# Antibody Fv substitutions against an Lcl C-terminal domain-containing protein

Target, an Lcl C-terminal domain-containing protein from Betaproteobacteria: MVYDRAADLTWLIDWNAAAGSAFDDGSSAQDGRMSWASAMAWADALQWGGVDDWRLPTAVPCFGFGCQNSEIGRLWYEVLGNRAGLPAVNTEPFEHVAFAPYWTGTAQAGAPAQAWYFNTLGGSQNLLPLAAQAHAVAVRQGDVLSQVPEPPMAWLALAGLAITACASRRLRPAAQP

Starting Fv, numbered sequentially along each chain: VH: EVQLVESGGGLVQPKGSLKLSCAASGFIFSIFEMNWVRQAPGKGLEWVARIEDKTLDYVTYYADSVKDRFTISRDDSQSMLYLQMNNLKTEDTAMYYCVRDLGDYWGQGTSVTVSS VL: DIQMTQSPASLSASVGETVTITCRASGNIYKDLAWFQQKQGKSPQLLVYNANTLKDGVPSRFSGSGSGTQYSLKINSLQPEDFGSYYCQHLTFFPLTFGGGTKLEIK

Folding the sequences together gives this model.
């Protein structure tokens, strides 16, 4: 898990975590691509790092490259420093990042109904019909390491608590929770 | 410098066929979705077709007026966009523009005239 | 399909005036609206996208606004080089329809 202090959001570190799950309903059960409904259900069912309040990231309506106000877009452009319309060069500390569309949890009514996606290939944001296939990553509000089951590293010196191997390292722009 | 250069326009009889090309340079073509937009003489702009990039399986979309007659395609290795136009009608007479993504770059256009 | 109603169809104004062109969508387009300028004999050029974001290099006298179904392009302190045709386009739902256009003539 990766904590973004400025946004007060915790991201799942593995950006292909749904691959091979029951929710991976794409053309291959191992590719991590799924319908919007399956991606929503995957994030809702996710239990990881002692928490169960995971969700898909949200989007602000914005078409094209350089959309920085959506949760993925802000992470991608502001935190990671990737450039619009160019291949991504900065994905650390995240693992197994696909350079392809990722669903957001933000849908829009219509015929057909659509949801916003962020394409990590070049940093574009757009709408897809809900039945299309895209990847998913999970986010939740707040720092997981502030939870009792996964105490912060600073607590090791004061309370003698063990740092759990299940807790992801904390990450923020420039690395501090 | 981003450049889009259309070619392949000309005069064609009704029910004829024509293939338009657009050569792209100055950017990584495979990242961007591409469109064709047309403009009949003295008229407004009409969106014709769009093709997604490889990460969206090259899905295509068409205006109703051209559906089943026109085929948009791309060759990412050559940075080329195509429009195959079949069963042409006089109302297809227009300047045809190659357009990147949301319209941030347009080619100069290639003229198509469908007339007996 | 989303219909784009653009007004006025034509407009005459003097250098230095402020003009406003409007575009109404038949349904919510979530600010997925672009404005284009086309000078006579030239290809269209993007001015504004996402309703209110100026493309780099576009003079600051141009501004876009709006939300939902109603959008506007404002040109402050009109210059001789601003004459031409203006088009809105929505980018939300296929087909990606344009407005009917506004011909701006300088008096």
């Amino acid at each position: 898990m990766v904590y973004d202090r400025a946004a007060d959001l915790t991201w799942l570190i593995d950006w292909n975590a749904a691959a091979g799950s029951a929710f991976d309903d794409g053309s291959s059960a191992q590719d991590g691509r799924m319908s919007w409904a399956s991606a929503m259900a995957w994030a809702d069912a996710l239990q990881w790092g002692g928490v169960d309040d995971w969700r898909l990231p949200t989007a602000v309506p914005c078409f094209g490259f350089g959309c920085q106000n959506s949760e993925i877009g802000r992470l991608w452009y502001e935190v990671l420093g990737n450039r619009a319309g160019l291949p991504a060069v900065n994905t650390e500390p995240f693992e197994h990042v696909a350079f392809a569309p990722y669903w957001t949890g933000t849908a829009q009514a219509g015929a057909p109904a659509q949801a916003w996606y962020f394409n990590t290939l070049g940093g574009s944001q757009n709408l897809l019909p809900l039945a299309a296939q895209a990847h998913a990553v999970a986010v939740r509000q707040g720092d997981v390491l502030s939870q009792v089951p996964e105490p912060p590293m600073a607590w090791l010196a004061l309370a003698g608590l063990a740092i759990t191997a299940c807790a992801s390292r904390r990450l923020r722009p420039a690395a501090q929770p | 410098e981003v450049q889009l250069v259309e070619s392949g326009g000309g005069l064609v009889q009704p029910k004829g066929s024509l293939k338009l090309s657009c050569a792209a340079s100055g950017f990584i073509f495979s990242i961007f979705e591409m469109n064709w937009v047309r403009q009949a003489p003295g008229k407004g702009l009409e969106w014709v077709a769009r093709i997604e990039d490889k990460t969206l399986d090259y899905v295509t979309y068409y205006a109703d007026s051209v559906k089943d007659r026109f085929t948009i395609s791309r060759d990412d290795s050559q940075s080329m966009l195509y429009l195959q136009m079949n069963n042409l009608k006089t109302e297809d007479t227009a300047m045809y523009y190659c357009v990147r993504d949301l319209g941030d770059y347009w080619g100069q256009g290639t003229s198509v005239t469908v007339s007996s | 399909d989303i219909q784009m109603t653009q007004s006025p169809a034509s407009l005459s104004a003097s250098v230095g005036e402020t003009v406003t062109i409007t575009c109404r969508a038949s349904g919510n387009i979530y600010k997925d609206l672009a404005w284009f300028q086309q000078k006579q004999g030239k290809s269209p050029q993007l001015l504004v996208y996402n309703a209110n974001t100026l493309k780099d290099g576009v003079p600051s006298r141009f501004s876009g606004s709006g939300s939902g179904t109603q959008y506007s392009l404002k040109i402050n302190s009109l210059q001789p080089e601003d004459f031409g045709s203006y088009y809105c386009q929505h980018l939300t739902f296929f087909p990606l329809t344009f407005g009917g256009g506004t011909k701006l003539e300088i008096k």

All structures and outcomes here came from computed models of the complex, with nothing measured.

## VL Y30L

VL Y30, in CDR-L1, rested against the target's Q108. With leucine there, the candidate scored above the starting design and became the template. VL L30 kept Q108 and also reached the target's F63, while VH I31 gained target G85 and VL N50 lost target C62. The branched hydrocarbon probably suited the F63 ring.

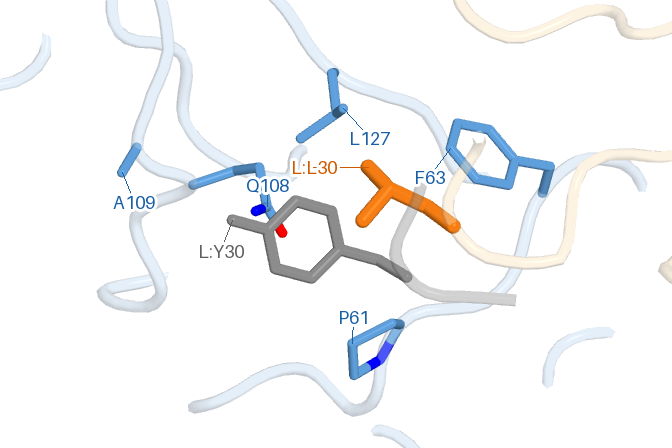
VL Y30L near target F63 and Q108, with the old side chain gray, the new one orange and target residues blue. Only one of the repeated predictions is pictured each time, with dashes for its possible hydrogen bonds; the text counts only contacts that most of the models share.

## VH D53H

VH D53, in CDR-H2, only grazed the target's N119 and L121. Histidine scored far below the template, and no reliable bound arrangement emerged. Such light contacts did not explain the drop, though the aspartate may have helped shape its loop.

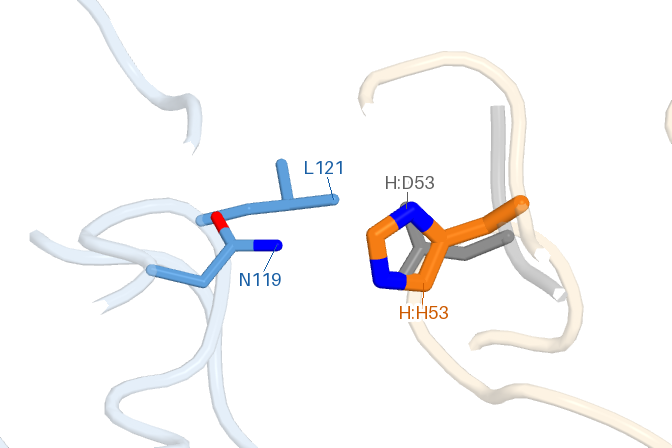
VH D53H with target N119 and L121.

## VH T55S/L56D

In the same loop, VH T55 lay against the target's A100, P101 and L121 and hydrogen-bonded to its N119. VH L56 covered target P101, Y117 and L128. The pair of substitutions scored far below the template, leaving the placement of the Fv uncertain. Serine removed a methyl group and aspartate brought charge to a hydrophobic patch, so either could have contributed.

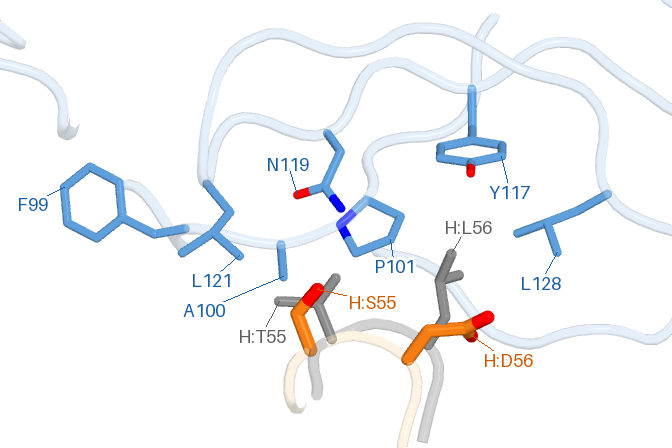
VH T55S/L56D laid onto the template's pose, with target A100, P101, Y117, N119, L121 and L128.

## VH I28L

VH I28, in CDR-H1, contacted the target's P87. Its isomer leucine scored below the template. P87 stayed in contact, but nearby VH I31 lost target F65, P87 and G122. Moving the branch point may have nudged the loop and unseated that neighbor.

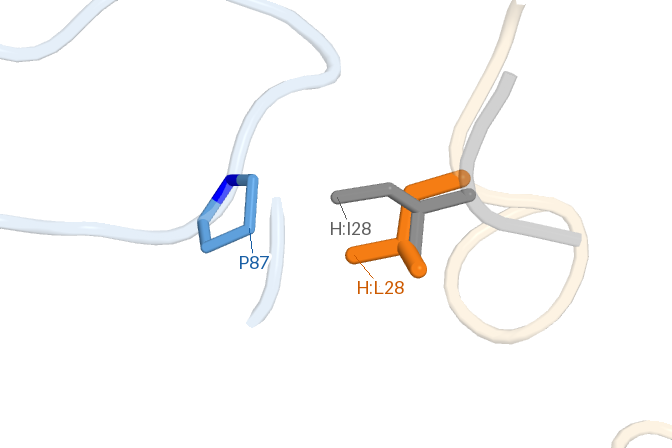
VH I28L beside target P87.

## VH T55W

This candidate put tryptophan in place of the threonine that met the target's A100, P101, L121 and N119. It scored far below the template, with no dependable model of the complex. The indole was probably too large for the site, and it lacked the hydroxyl that could bond to N119.

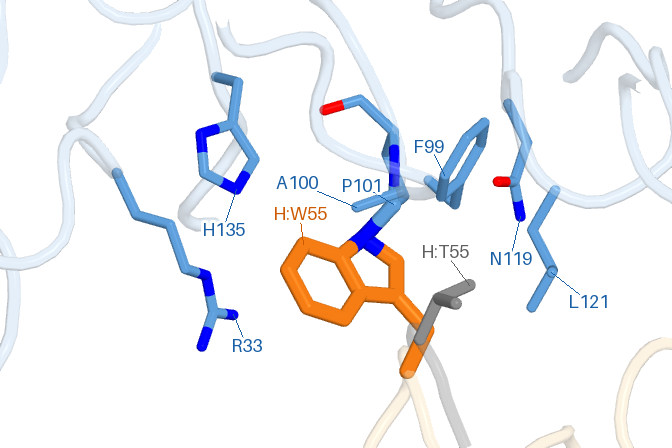
VH T55W among target F99, A100, P101, N119 and L121.

## VH D53T

Threonine replaced the aspartate at the fringe of the target's N119 and L121. The result was a score far below the template's. VH T53 brushed the same two residues, and the only loss was between VH I31 and target G122, which hardly accounted for the outcome. Since histidine also fared badly, the carboxylate itself may have mattered.

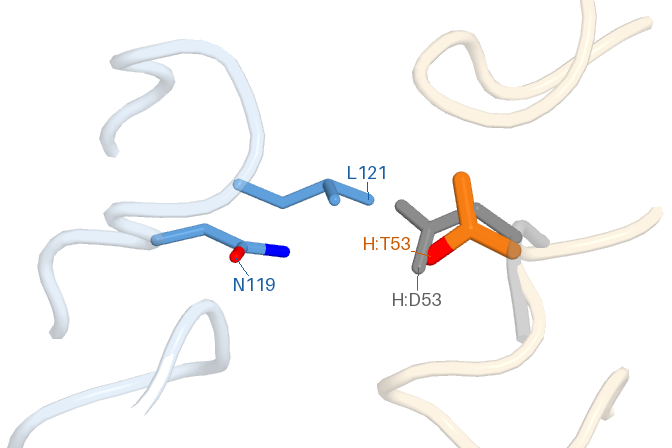
VH D53T with target N119 and L121.

## VH L56W/VL D56Q

VH L56 sat on the target's P101, Y117 and L128, whereas VL D56, in CDR-L2, had no consistent target contact. Changing both gave a candidate that scored far below the template and could not be placed with confidence. Crowding by tryptophan was a plausible cause, but neither substitution was tested alone.

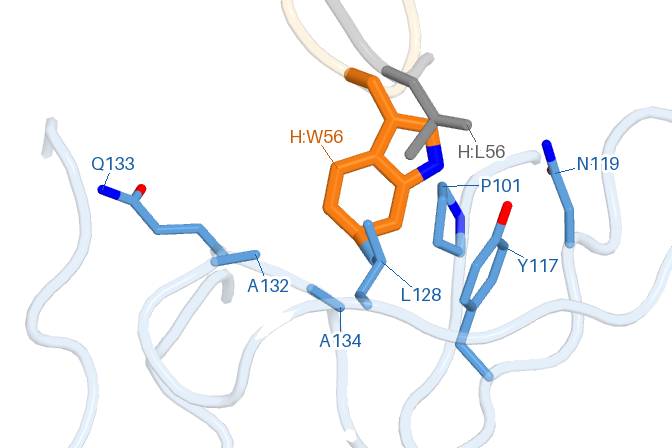
VH L56W near target P101, Y117 and L128.

## VH L102Q

VH L102, in CDR-H3, had touched the target's F63 in the starting design but made no stable contact in the template. Glutamine scored above the template and was carried forward. It came lightly against target F63 and G64, too little to explain the gain. A polar amide may have suited a partly exposed position better than leucine.

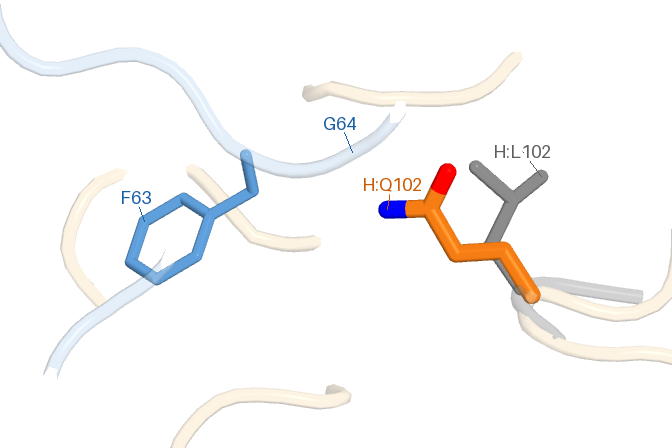
VH L102Q near target F63 and G64.

## VH F32M

The ring of VH F32, in CDR-H1, lay against the target's F65 and G85. The methionine candidate scored far below the template. VH M32 held F65 but not G85, and although VH I28 picked up target L86, VH I31 lost target F65, P87 and G122. The rigid ring had probably braced its neighbor in a way that a flexible chain could not.

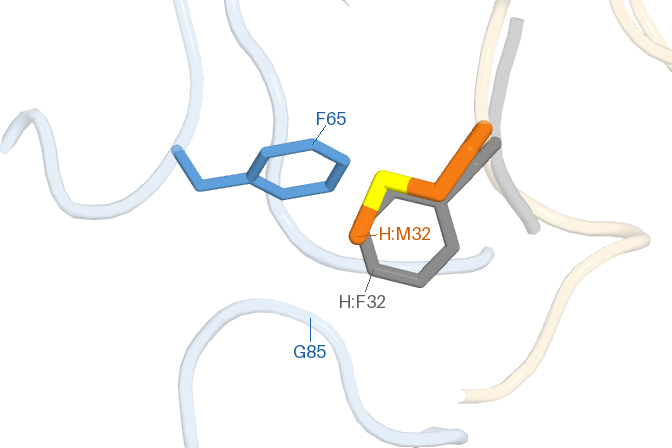
VH F32M with target F65 and G85.

## VH L56D

Here aspartate alone replaced the leucine covering the target's P101, Y117 and L128. It scored far below the template, and the model found no convincing way to dock it. This substitution was therefore damaging even without VH T55S, probably because a short, charged side chain was costly to bury against nonpolar surface.

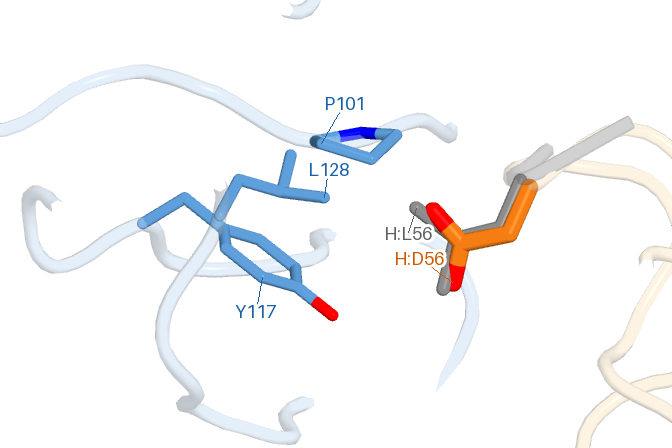
VH L56D with target P101, Y117 and L128.

## VH I31H

VH I31 nestled among the target's F65, G85, L86, P87, L121 and G122. With histidine, the design scored far below the template. VH H31 touched only L121 and hydrogen-bonded to its backbone. That bond apparently could not make up for the lost hydrophobic fit.

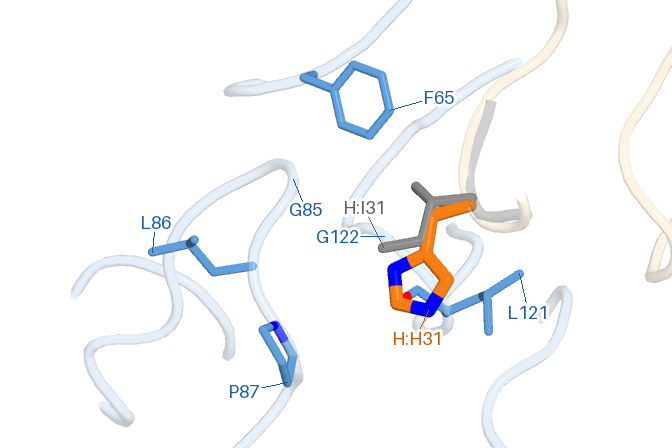
VH I31H among target F65, G85, L86, P87, L121 and G122.

## VL D32N/L96A

VL D32, in CDR-L1, adjoined the target's F63, while VL L96, in CDR-L3, had no lasting target contact. Together the substitutions scored above the template, and both were kept. VL N32 still met F63 and VL A96 stayed clear of the target. VL N50 lost its packing against F63 but retained a hydrogen bond to that residue's backbone. Removing a charge beside the ring may have helped, as may an indirect effect of the smaller alanine; the two could not be separated.

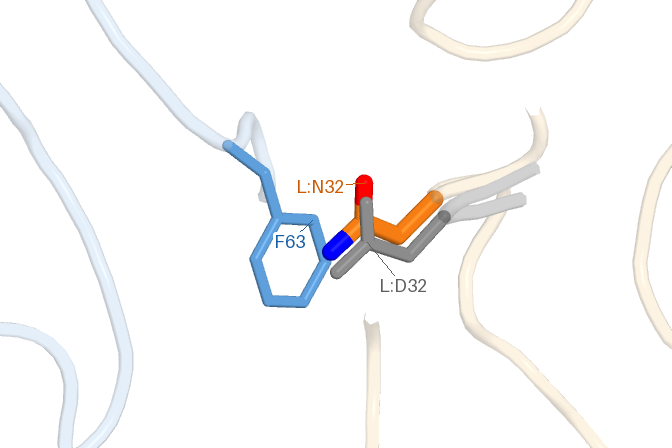
VL D32N beside target F63.

## VH I31Q/VL N50S

VH I31 filled the hydrophobic site around the target's F65, L86, P87 and L121, and VL N50, in CDR-L2, bonded to the backbone of target F63. This combination scored far below the template. VH Q31 hydrogen-bonded to the backbone of target G85 and L86 and contacted G85 and L121, but lost F65, P87 and G122. VL S50 merely skimmed F63. As with histidine, polar bonds seemed a poor trade for isoleucine's fit, though the lost VL bond could also have counted.

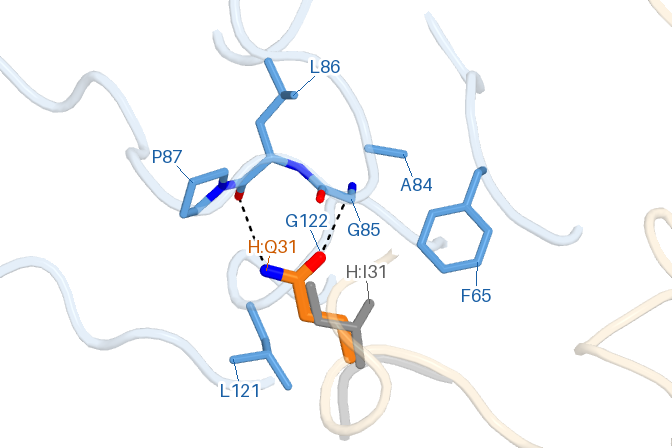
VH I31Q among target F65, G85, L86, P87, L121 and G122.

## VH Q102I/VL N50F

VH Q102 lightly touched the target's F63 and G64, and VL N50 made its backbone bond to F63. The double substitution scored below the template. VH I102 had no persistent contact, while VL F50 lay against target C62 and F63 without the hydrogen bond. Either losing that bond or restoring a hydrophobic residue at VH 102 might have been responsible.

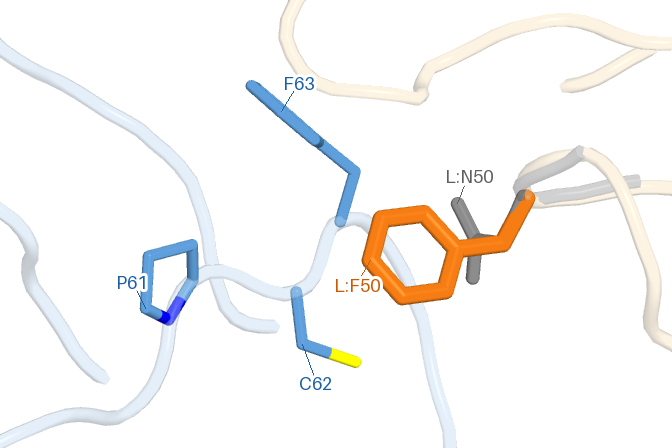
VL N50F near target P61, C62 and F63.

## VH T55I/VL N32T

VH T55 combined contacts at the target's A100, P101 and L121 with its bond to N119, and VL N32 bordered target F63. The candidate scored far below the template and yielded no trustworthy bound structure. Isoleucine kept threonine's branching but lacked its hydroxyl, a likely cost, although the VL substitution may have shared the blame.

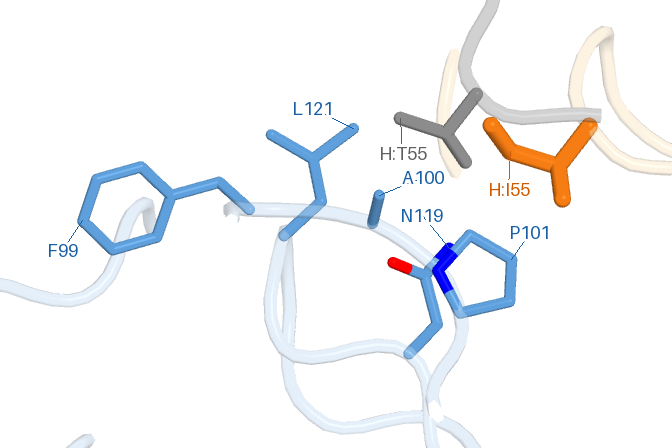
VH T55I with target A100, P101, N119 and L121.

## The best design

The best design carried VH L102Q and VL Y30L/D32N/L96A. It scored far above the starting Fv, with a confidently predicted interface.

Final sequence: VH: EVQLVESGGGLVQPKGSLKLSCAASGFIFSIFEMNWVRQAPGKGLEWVARIEDKTLDYVTYYADSVKDRFTISRDDSQSMLYLQMNNLKTEDTAMYYCVRDQGDYWGQGTSVTVSS VL: DIQMTQSPASLSASVGETVTITCRASGNILKNLAWFQQKQGKSPQLLVYNANTLKDGVPSRFSGSGSGTQYSLKINSLQPEDFGSYYCQHLTFFPATFGGGTKLEIK

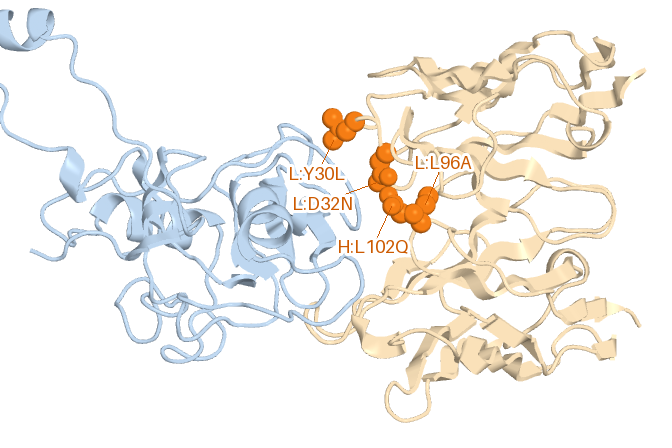
The whole final complex, with the target pale blue, the binder pale orange and side chains that differ from the start as orange spheres.

## What the predictions favored

The VH loops carried most of the modelled interface. In CDR-H1, the predictions favored a branched hydrophobe, VH I31, among the target's F65, L86, P87 and L121, flanked by isoleucine at VH 28 and an aromatic ring at VH 32. In CDR-H2, they favored the small, hydroxyl-bearing VH T55 at target N119 and the medium-sized, nonpolar VH L56 over target P101, Y117 and L128. VH D53, which rested against target L121 in the final model, tolerated neither replacement. VH D57 formed a salt bridge with target R33 but was never varied.

The gains came around the target's F63, where the preferred set was uncharged: leucine at VL 30, asparagine at VL 32 (tested only with VL L96A) and glutamine at VH 102, with VL N50 keeping its backbone hydrogen bond.

The predictions argued against polar residues at VH 31, a negative charge at VH 56, bulk at VH 55, and even conservative swaps at VH 28 and 32. New hydrogen bonds did not rescue candidates that gave up close hydrophobic packing.